# Fitting a minibinder to a urease-associated protein

The surface this binder covers, on a bacterial urease-associated protein, is made mostly of loops. It offers exposed backbone, hydrophobic side chains and scattered charges, from the target's N-terminus across to a short helical stretch. The structures described here are computed models, so every effect on binding is a prediction rather than a measurement.

Target sequence: MLQMRPNCECCNKDLPNESAEARICTFECTFCADCADTRLKGVCPNCGGGFTVRPSRPERLLAKYPPSTERVYKPEGCGAAAA

Starting binder, 78 residues: SNQDEDEDEDLPEDEIEVWAKHIARHVLKLAKARFGPGKKSFTKKEVKAIIKEKVPHLDPAYLNKLAKRAARRFNAMQ

Here is the predicted structure of the unmutated complex.
């Protein structure tokens, strides 16, 4: 399953399953829409790719595949736009 | 199998489709640059290897569907 992370890596904002603001990079790194657009300017600091809207997980699958509780918070990486 | 309650039926099809589209746009373009301009397509096996390197914990059934769709999408864009 795609690892559904609980927060934005940049600003630590909570991004629950139903959030329309959650974005993922090409893999599983997770950011809110605001940080993806403004701080990161559309470029993932981990893979160099773009972002897409994180798909929500259907309710029937949440019990079997709950969201991750691993909080990743790396605000220093969000200033990497200065490369 | 039942009418769709088997383990294969539990895979989140919408999630896989979104992720596969994103992989085709970004991961496979980057990999194409590494293999040179003559590489115009990717097989499912090649895409599986790329994804597994980055996401080694991914469930095998999920990985197989994801890689198949990402390869199909990339090849259709060529």
């Amino acid at each position: 399953m795609l690892q559904m992370r609980p927060n934005c890596e940049c600003c630590n904002k909570d991004l629950p399953n139903e959030s329309a603001e959650a974005r993922i990079c090409t893999f599983e790194c997770t950011f809110c829409a605001d940080c993806a657009d403004t701080r990161l300017k559309g470029v993932c600091p981990n893979c160099g790719g773009g972002f897409t809207v994180r798909p929500s997980r259907p309710e029937r699958l949440l019990a079997k595949y709950p969201p991750s509780t691993e909080r990743v918070y790396k605000p220093e990486g969000c200033g990497a736009a200065a490369a | 199998s039942n009418q769709d309650e088997d383990e294969d039926e539990d895979l989140p099809e919408d999630e896989i489709e979104v992720w596969a589209k994103h992989i085709a746009r970004h991961v496979l373009k980057l990999a194409k640059a590494r293999f040179g301009p003559g590489k115009k397509s990717f097989t499912k096996k090649e895409v599986k290897a790329i994804i597994k390197e980055k996401v080694p914990h991914l469930d095998p059934a999920y990985l197989n569907k994801l890689a198949k769709r990402a390869a199909r999408r990339f090849n259709a864009m060529q």

The binder's first helix lays E15, V18, W19, H22 and H26 across the target's loops. Binder K54, V55 and H57, at the end of the second helix and just beyond it, meet target F27 and E28, while Y62 on the third helix rests against target M1. Each variant is made from, and compared with, the working design, meaning the best one so far.

## Around target F27 and E28

Q: In what direction, if any, would W19R with K54R move binding to the target?

A: Sharply downward, the prediction says. Binder W19 lies against target L2, F27 and E28 and hydrogen-bonds to the T26 backbone, while binder K54 leans on F27. The variant has no reliable placement on the target, so the contacts of its arginines are unknown.

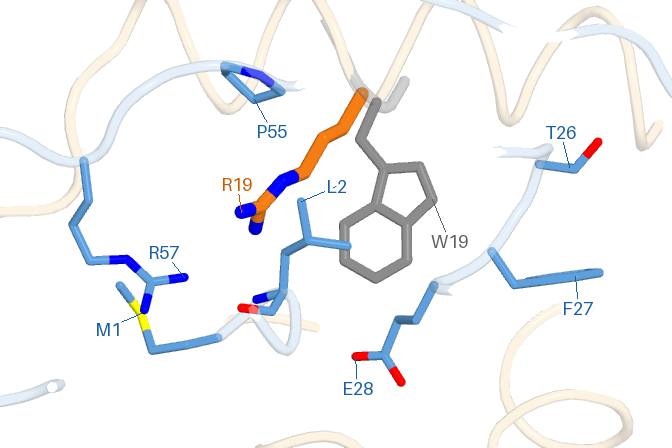
W19R overlaid on the working design's pose near target L2, F27 and E28, with the old side chain gray, the new one orange and target residues blue. In every panel, a dashed line is a polar contact in that particular model; the text counts only contacts that most of the models share.

Q: Is the interaction likely to be reinforced by D10F, V18Q and V55L?

A: No, it is likely to be badly undermined. Binder D10, in the opening loop, forms a salt bridge with target K64, and V18 and V55 touch target P55 and F27 respectively. Lost charge, added polarity or extra bulk could each matter, but no dependable complex emerges to tell them apart.

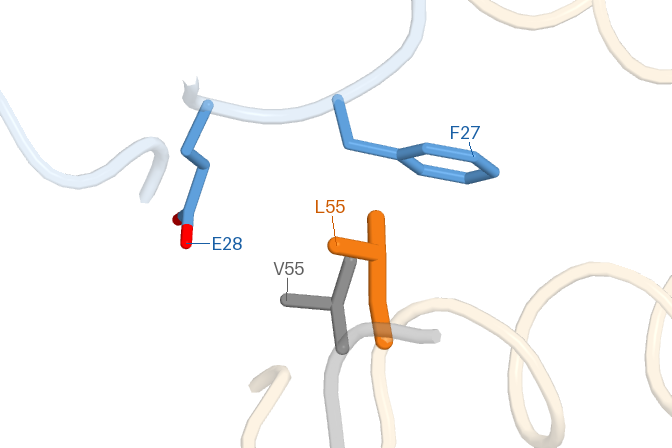
V55L overlaid on the working design's pose, beside target F27 and E28.

Q: True or false: compared with the working design, K54R alone changes predicted binding very little.

A: True. Arginine rests on target F27 as lysine does, plausibly because both have a long aliphatic stem. Binder H57 loses its hydrogen bond to target E28, and the starting design stays in place.

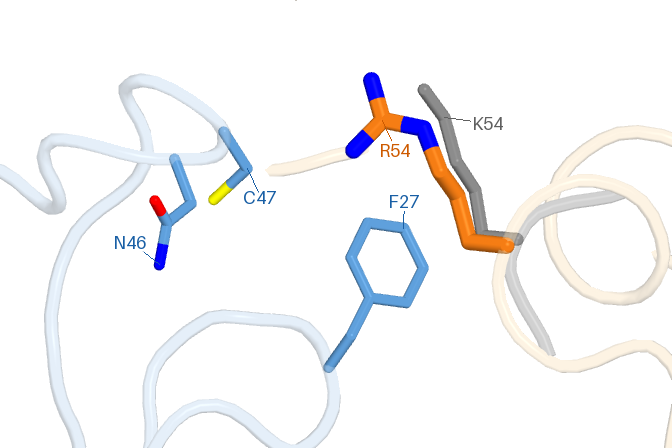
K54R with target F27, N46 and C47.

Q: What does the combination of I23M, K54R and D59M do to binding?

A: It strengthens predicted binding, and all three enter the working design. On the first helix, I23 only grazes target T26, whereas M23 settles against T26 and F27. Loop residue D59 hardly reaches target M1, whereas M59 finds target Y65, and R54 stays on F27. Elsewhere, binder K29 gains a hydrogen bond to the target's G48 backbone and binder V27 leaves T26 and F27. The flexible, hydrophobic methionines may fit this surface better, though neither is tested alone.

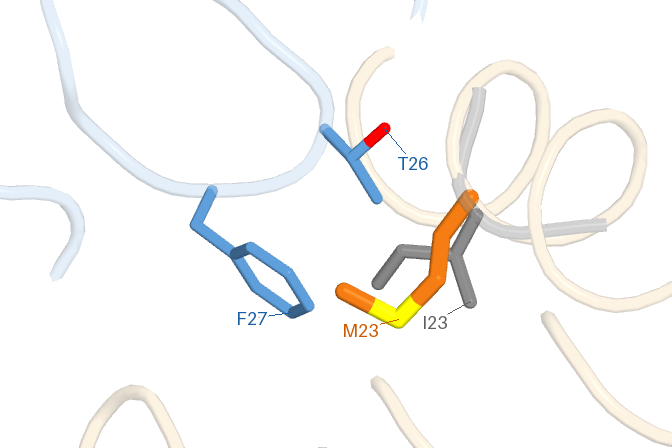
I23M with target T26 and F27.

Q: Suppose E9R, R54M and Y62I are introduced. What happens to binding?

A: It probably weakens a great deal. Binder E9 lies at the fringe near target K64, R54 covers target F27, and Y62 touches target M1 and bonds to the L2 backbone. With the variant's position uncertain, the loss cannot be assigned to any one substitution.

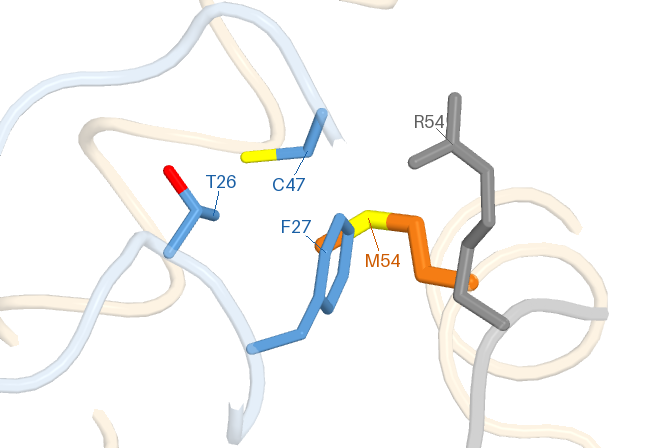
R54M overlaid on the working design's pose, near target T26, F27 and C47.

Q: In what direction, if any, would V55K move binding?

A: Downward, in the model. Binder V55 sits on target F27, while lysine instead touches target L2 and forms a salt bridge with E28. Binder W19 and L58 gain some packing, but E15 and W19 lose hydrogen bonds to the target's backbone. The new charge pair apparently does not repay what is given up.

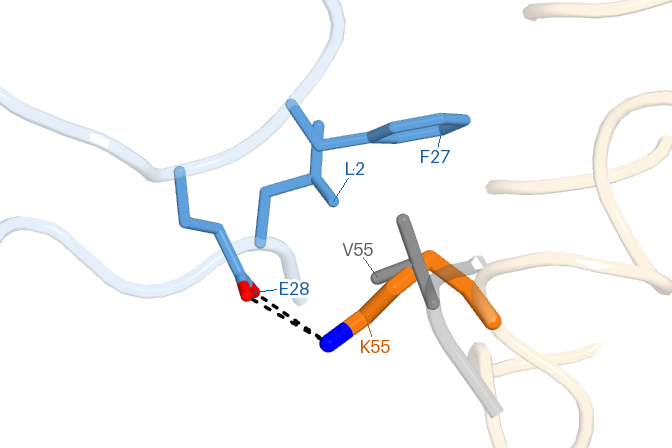
V55K with target L2, F27 and E28.

Q: Are H22Y, H26Y and V55D together likely to reinforce the interaction?

A: No, they are predicted to undermine it severely. Binder H22 bonds to the target's G50 backbone and lies along F51 and T52, H26 touches target T26 and G49, and V55 meets target F27. Tyrosines may crowd these loops and aspartate may repel target E28, but there is no trustworthy structure to check either idea.

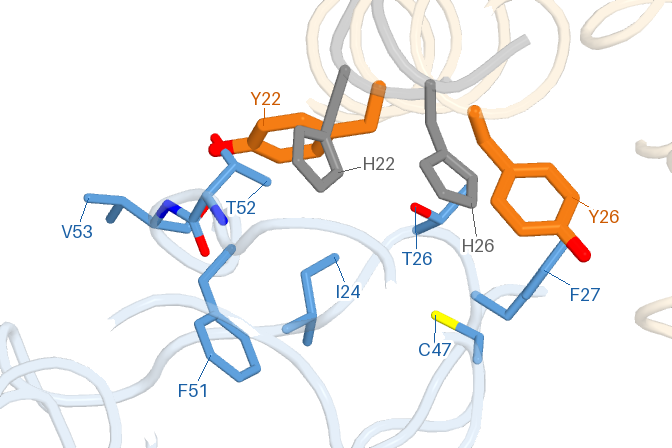
H22Y and H26Y overlaid on the working design's pose, near target T26, C47, F51 and T52.

Q: True or false: V55T makes very little difference to binding.

A: False; predicted binding deteriorates. Threonine is about valine's size, yet it too leaves target F27 for L2 and E28, and binder E15 again loses its bond to the L2 backbone. Together with V55K, this suggests that position 55 needs nonpolar character as well as a suitable shape.

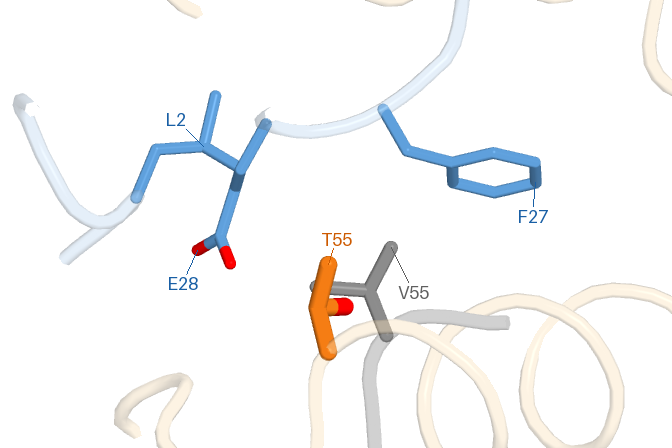
V55T with target L2, F27 and E28.

## The binder's helices and the target's N-terminus

Q: What does F74I do to binding?

A: It greatly strengthens predicted binding and joins the working design. Neither side chain at this third-helix position keeps contact with the target, so direct contacts do not explain the result. Elsewhere, binder D10 gains packing against target L61, W19 bonds to the target's F27 backbone and H26 bonds to target T26, while K29 loses its bond to target G48. The smaller residue may let the binder's helices settle differently.

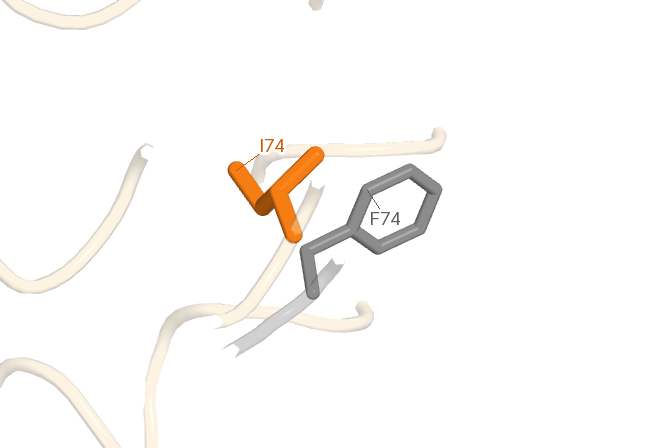
F74I, with no target residue near enough to be drawn.

Q: Suppose the binder carries E15R. What happens to its binding?

A: It is expected to weaken drastically. Binder E15 pairs with target R57, touches L2 and P55, and hydrogen-bonds to the L2 backbone. The variant cannot be placed with confidence, but a positive charge facing R57 is a plausible cause.

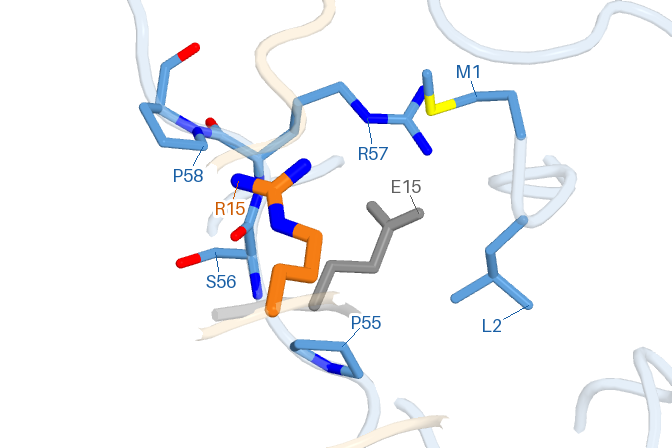
E15R overlaid on the working design's pose, near target L2, P55 and R57.

Q: Which way, if at all, would M23W move binding?

A: Steeply downward, by prediction. Binder M23 touches target F27, and tryptophan adds packing against L2 and T26 and a bond to the T26 backbone. However, binder W19 loses its bonds to the target's backbone and H26 loses its bond to target T26. The large ring seems to gain contacts at its neighbors' expense.

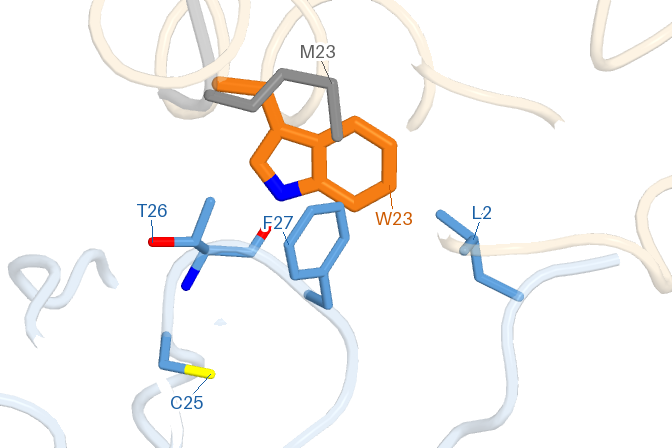
M23W with target L2, C25, T26 and F27.

Q: Is the interaction likely to be reinforced by L58I, M59L and Y62I?

A: No, likely undermined. Binder L58 and Y62 both rest on target M1, and Y62 also bonds to the L2 backbone, whereas the isoleucines make little or no lasting contact. L59 keeps target Y65 and adds M1, but binder E15 and H57 lose hydrogen bonds. A looser hold on the target's N-terminus may explain the combined effect.

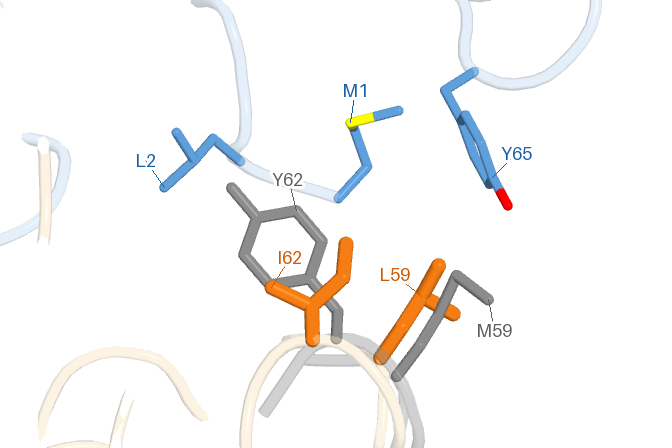
Y62I and M59L with target M1, L2 and Y65.

## The target backbone beneath the first helix

Q: True or false: W19K leaves binding almost unchanged.

A: False; modeled binding deteriorates. Lysine hydrogen-bonds to the backbone of target C25, T26 and F27 and still touches F27, but lacks tryptophan's packing against L2 and E28. Binder H22 and Y62 also lose bonds to the target's backbone. The slimmer side chain may cover too little of this site.

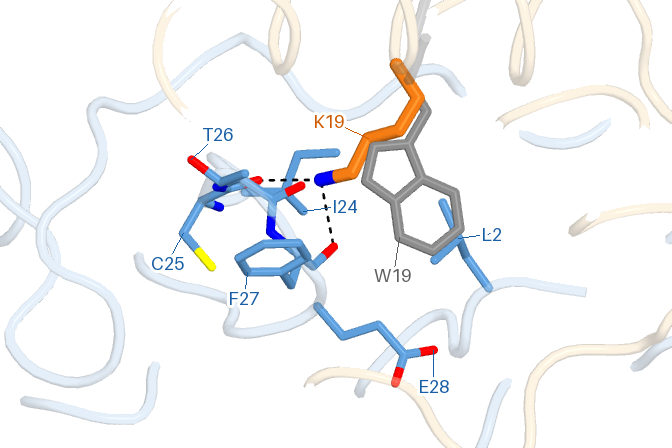
W19K with target L2, C25, T26, F27 and E28.

Q: What does H22V do to binding?

A: It weakens predicted binding by a wide margin. Binder H22 bonds to the backbone of target C25 and G50 and lies against F51 and T52. Valine, whose side chain cannot hydrogen-bond, keeps only T52, and binder W19 loses hold of target F27. Histidine appears valuable because it bridges separate target loops.

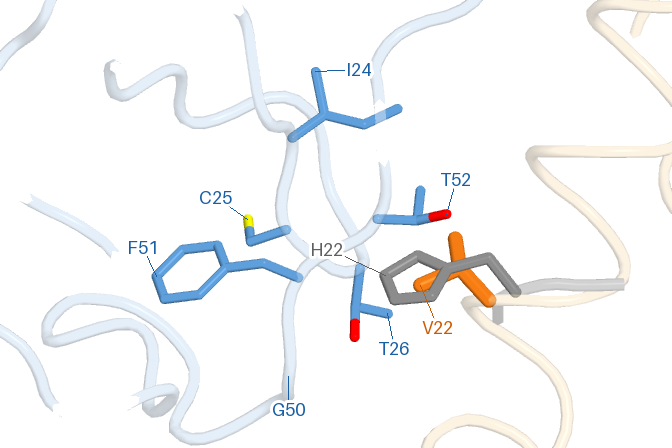
H22V with target C25, G50, F51 and T52.

Q: Suppose E9V and W19R are introduced together. What happens to binding?

A: It likely improves, and both pass into the working design. Binder R19 keeps tryptophan's contact with target L2 and its bond to the F27 backbone, gives up the F27 packing and T26 bond, and adds a salt bridge with E28 that lysine does not make. Binder E9 only skims target K64 and Y65, and V9 has no consistent contact. The salt bridge is an appealing explanation, but neither substitution is isolated. W19R with K54R fares very poorly in the starting design, so arginine's value probably depends on the surrounding sequence.

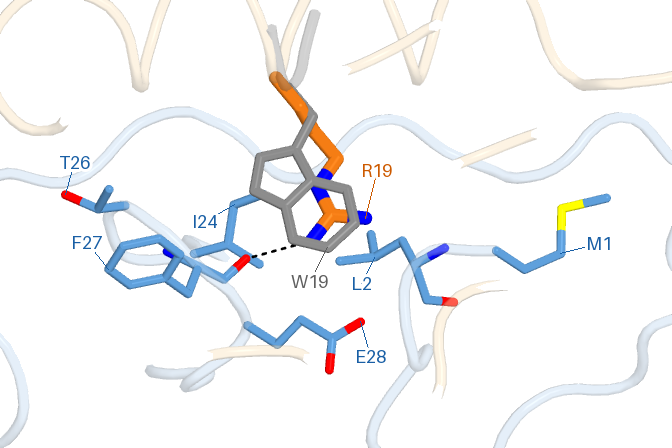
W19R with target L2, T26, F27 and E28.

## The second helix and the binder's loops

Q: In what direction, if any, would R54K move binding?

A: No direction; predicted binding stays put. Either side chain lies against target F27, and binder H22 picks up a contact with target T26 to no clear benefit. The working design keeps R54.

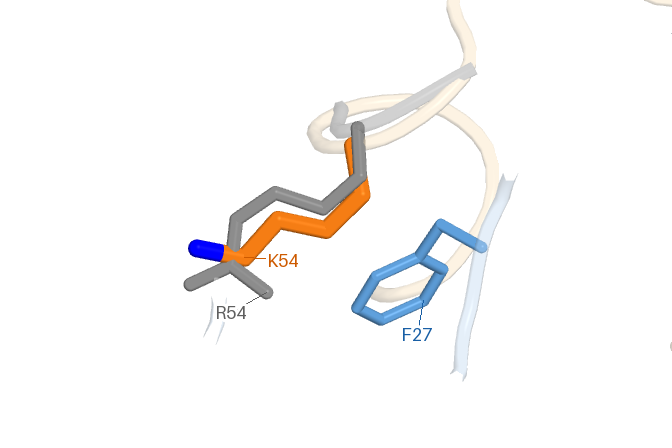
R54K with target F27.

Q: Are H22S, H57K and M59V likely to reinforce the interaction?

A: No, they are expected to undermine it heavily. They replace binder H22 at target C25 and G50, H57 at target E28 and M59 at target Y65, and no credible bound arrangement results. H22V makes the loss of that histidine a suspect, though the other substitutions may contribute.

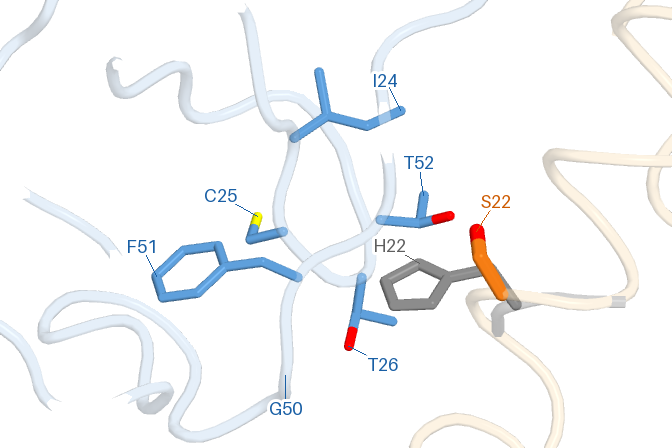
H22S overlaid on the working design's pose, near target C25, G50, F51 and T52.

Q: True or false: D10I, L11Y and R54W together change binding very little.

A: False; computed binding deteriorates sharply. Binder D10 now pairs with target R60 and touches L61, L11 is only just within reach of that helix, and R54 rests on target F27. The substitutions remove charges and add bulk, but the modeled complex is too uncertain to show which matters.

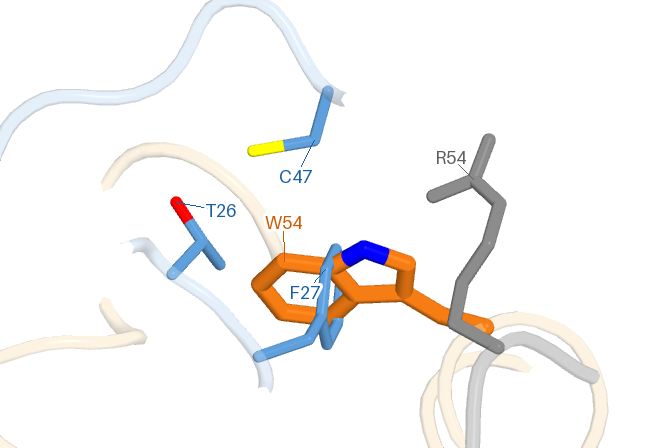
R54W overlaid on the working design's pose, near target T26, F27 and C47.

## The whole interface

The best design overall carries E9V, W19R, I23M, K54R, D59M and F74I, and its predicted binding is far better than that of the start.

Final sequence: SNQDEDEDVDLPEDEIEVRAKHMARHVLKLAKARFGPGKKSFTKKEVKAIIKERVPHLMPAYLNKLAKRAARRINAMQ

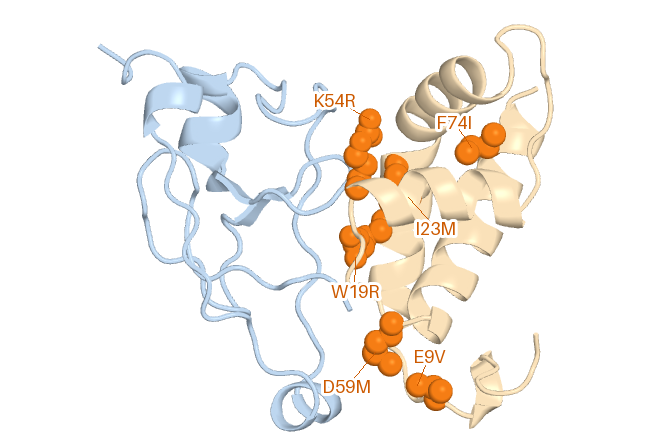
The final complex, with the target pale blue, the binder pale orange and side chains that differ from the start as orange spheres.

The predictions favor a first helix that satisfies the target's exposed backbone and charges. The clearest needs are glutamate at binder position 15, facing target L2 and R57, and histidine at 22, bridging target C25 and G50. Binder H26 adds bonds to target T26 and C47. Position 19 does best with a side chain that reaches both target L2 and E28, either tryptophan or, in the final sequence context, arginine.

Around target F27, the models favor flexible methionine at binder position 23, nonpolar valine at 55, and lysine or arginine at 54. At the edges, the best design has D10 by target R60, M59 on target Y65 and Y62 on target M1, though these positions are only varied in combination. Away from the interface, isoleucine is preferred to phenylalanine at 74. The predictions argue against a positive charge at 15, lysine at 19, losing the histidine at 22, a bulky ring at 23 and polar side chains at 55.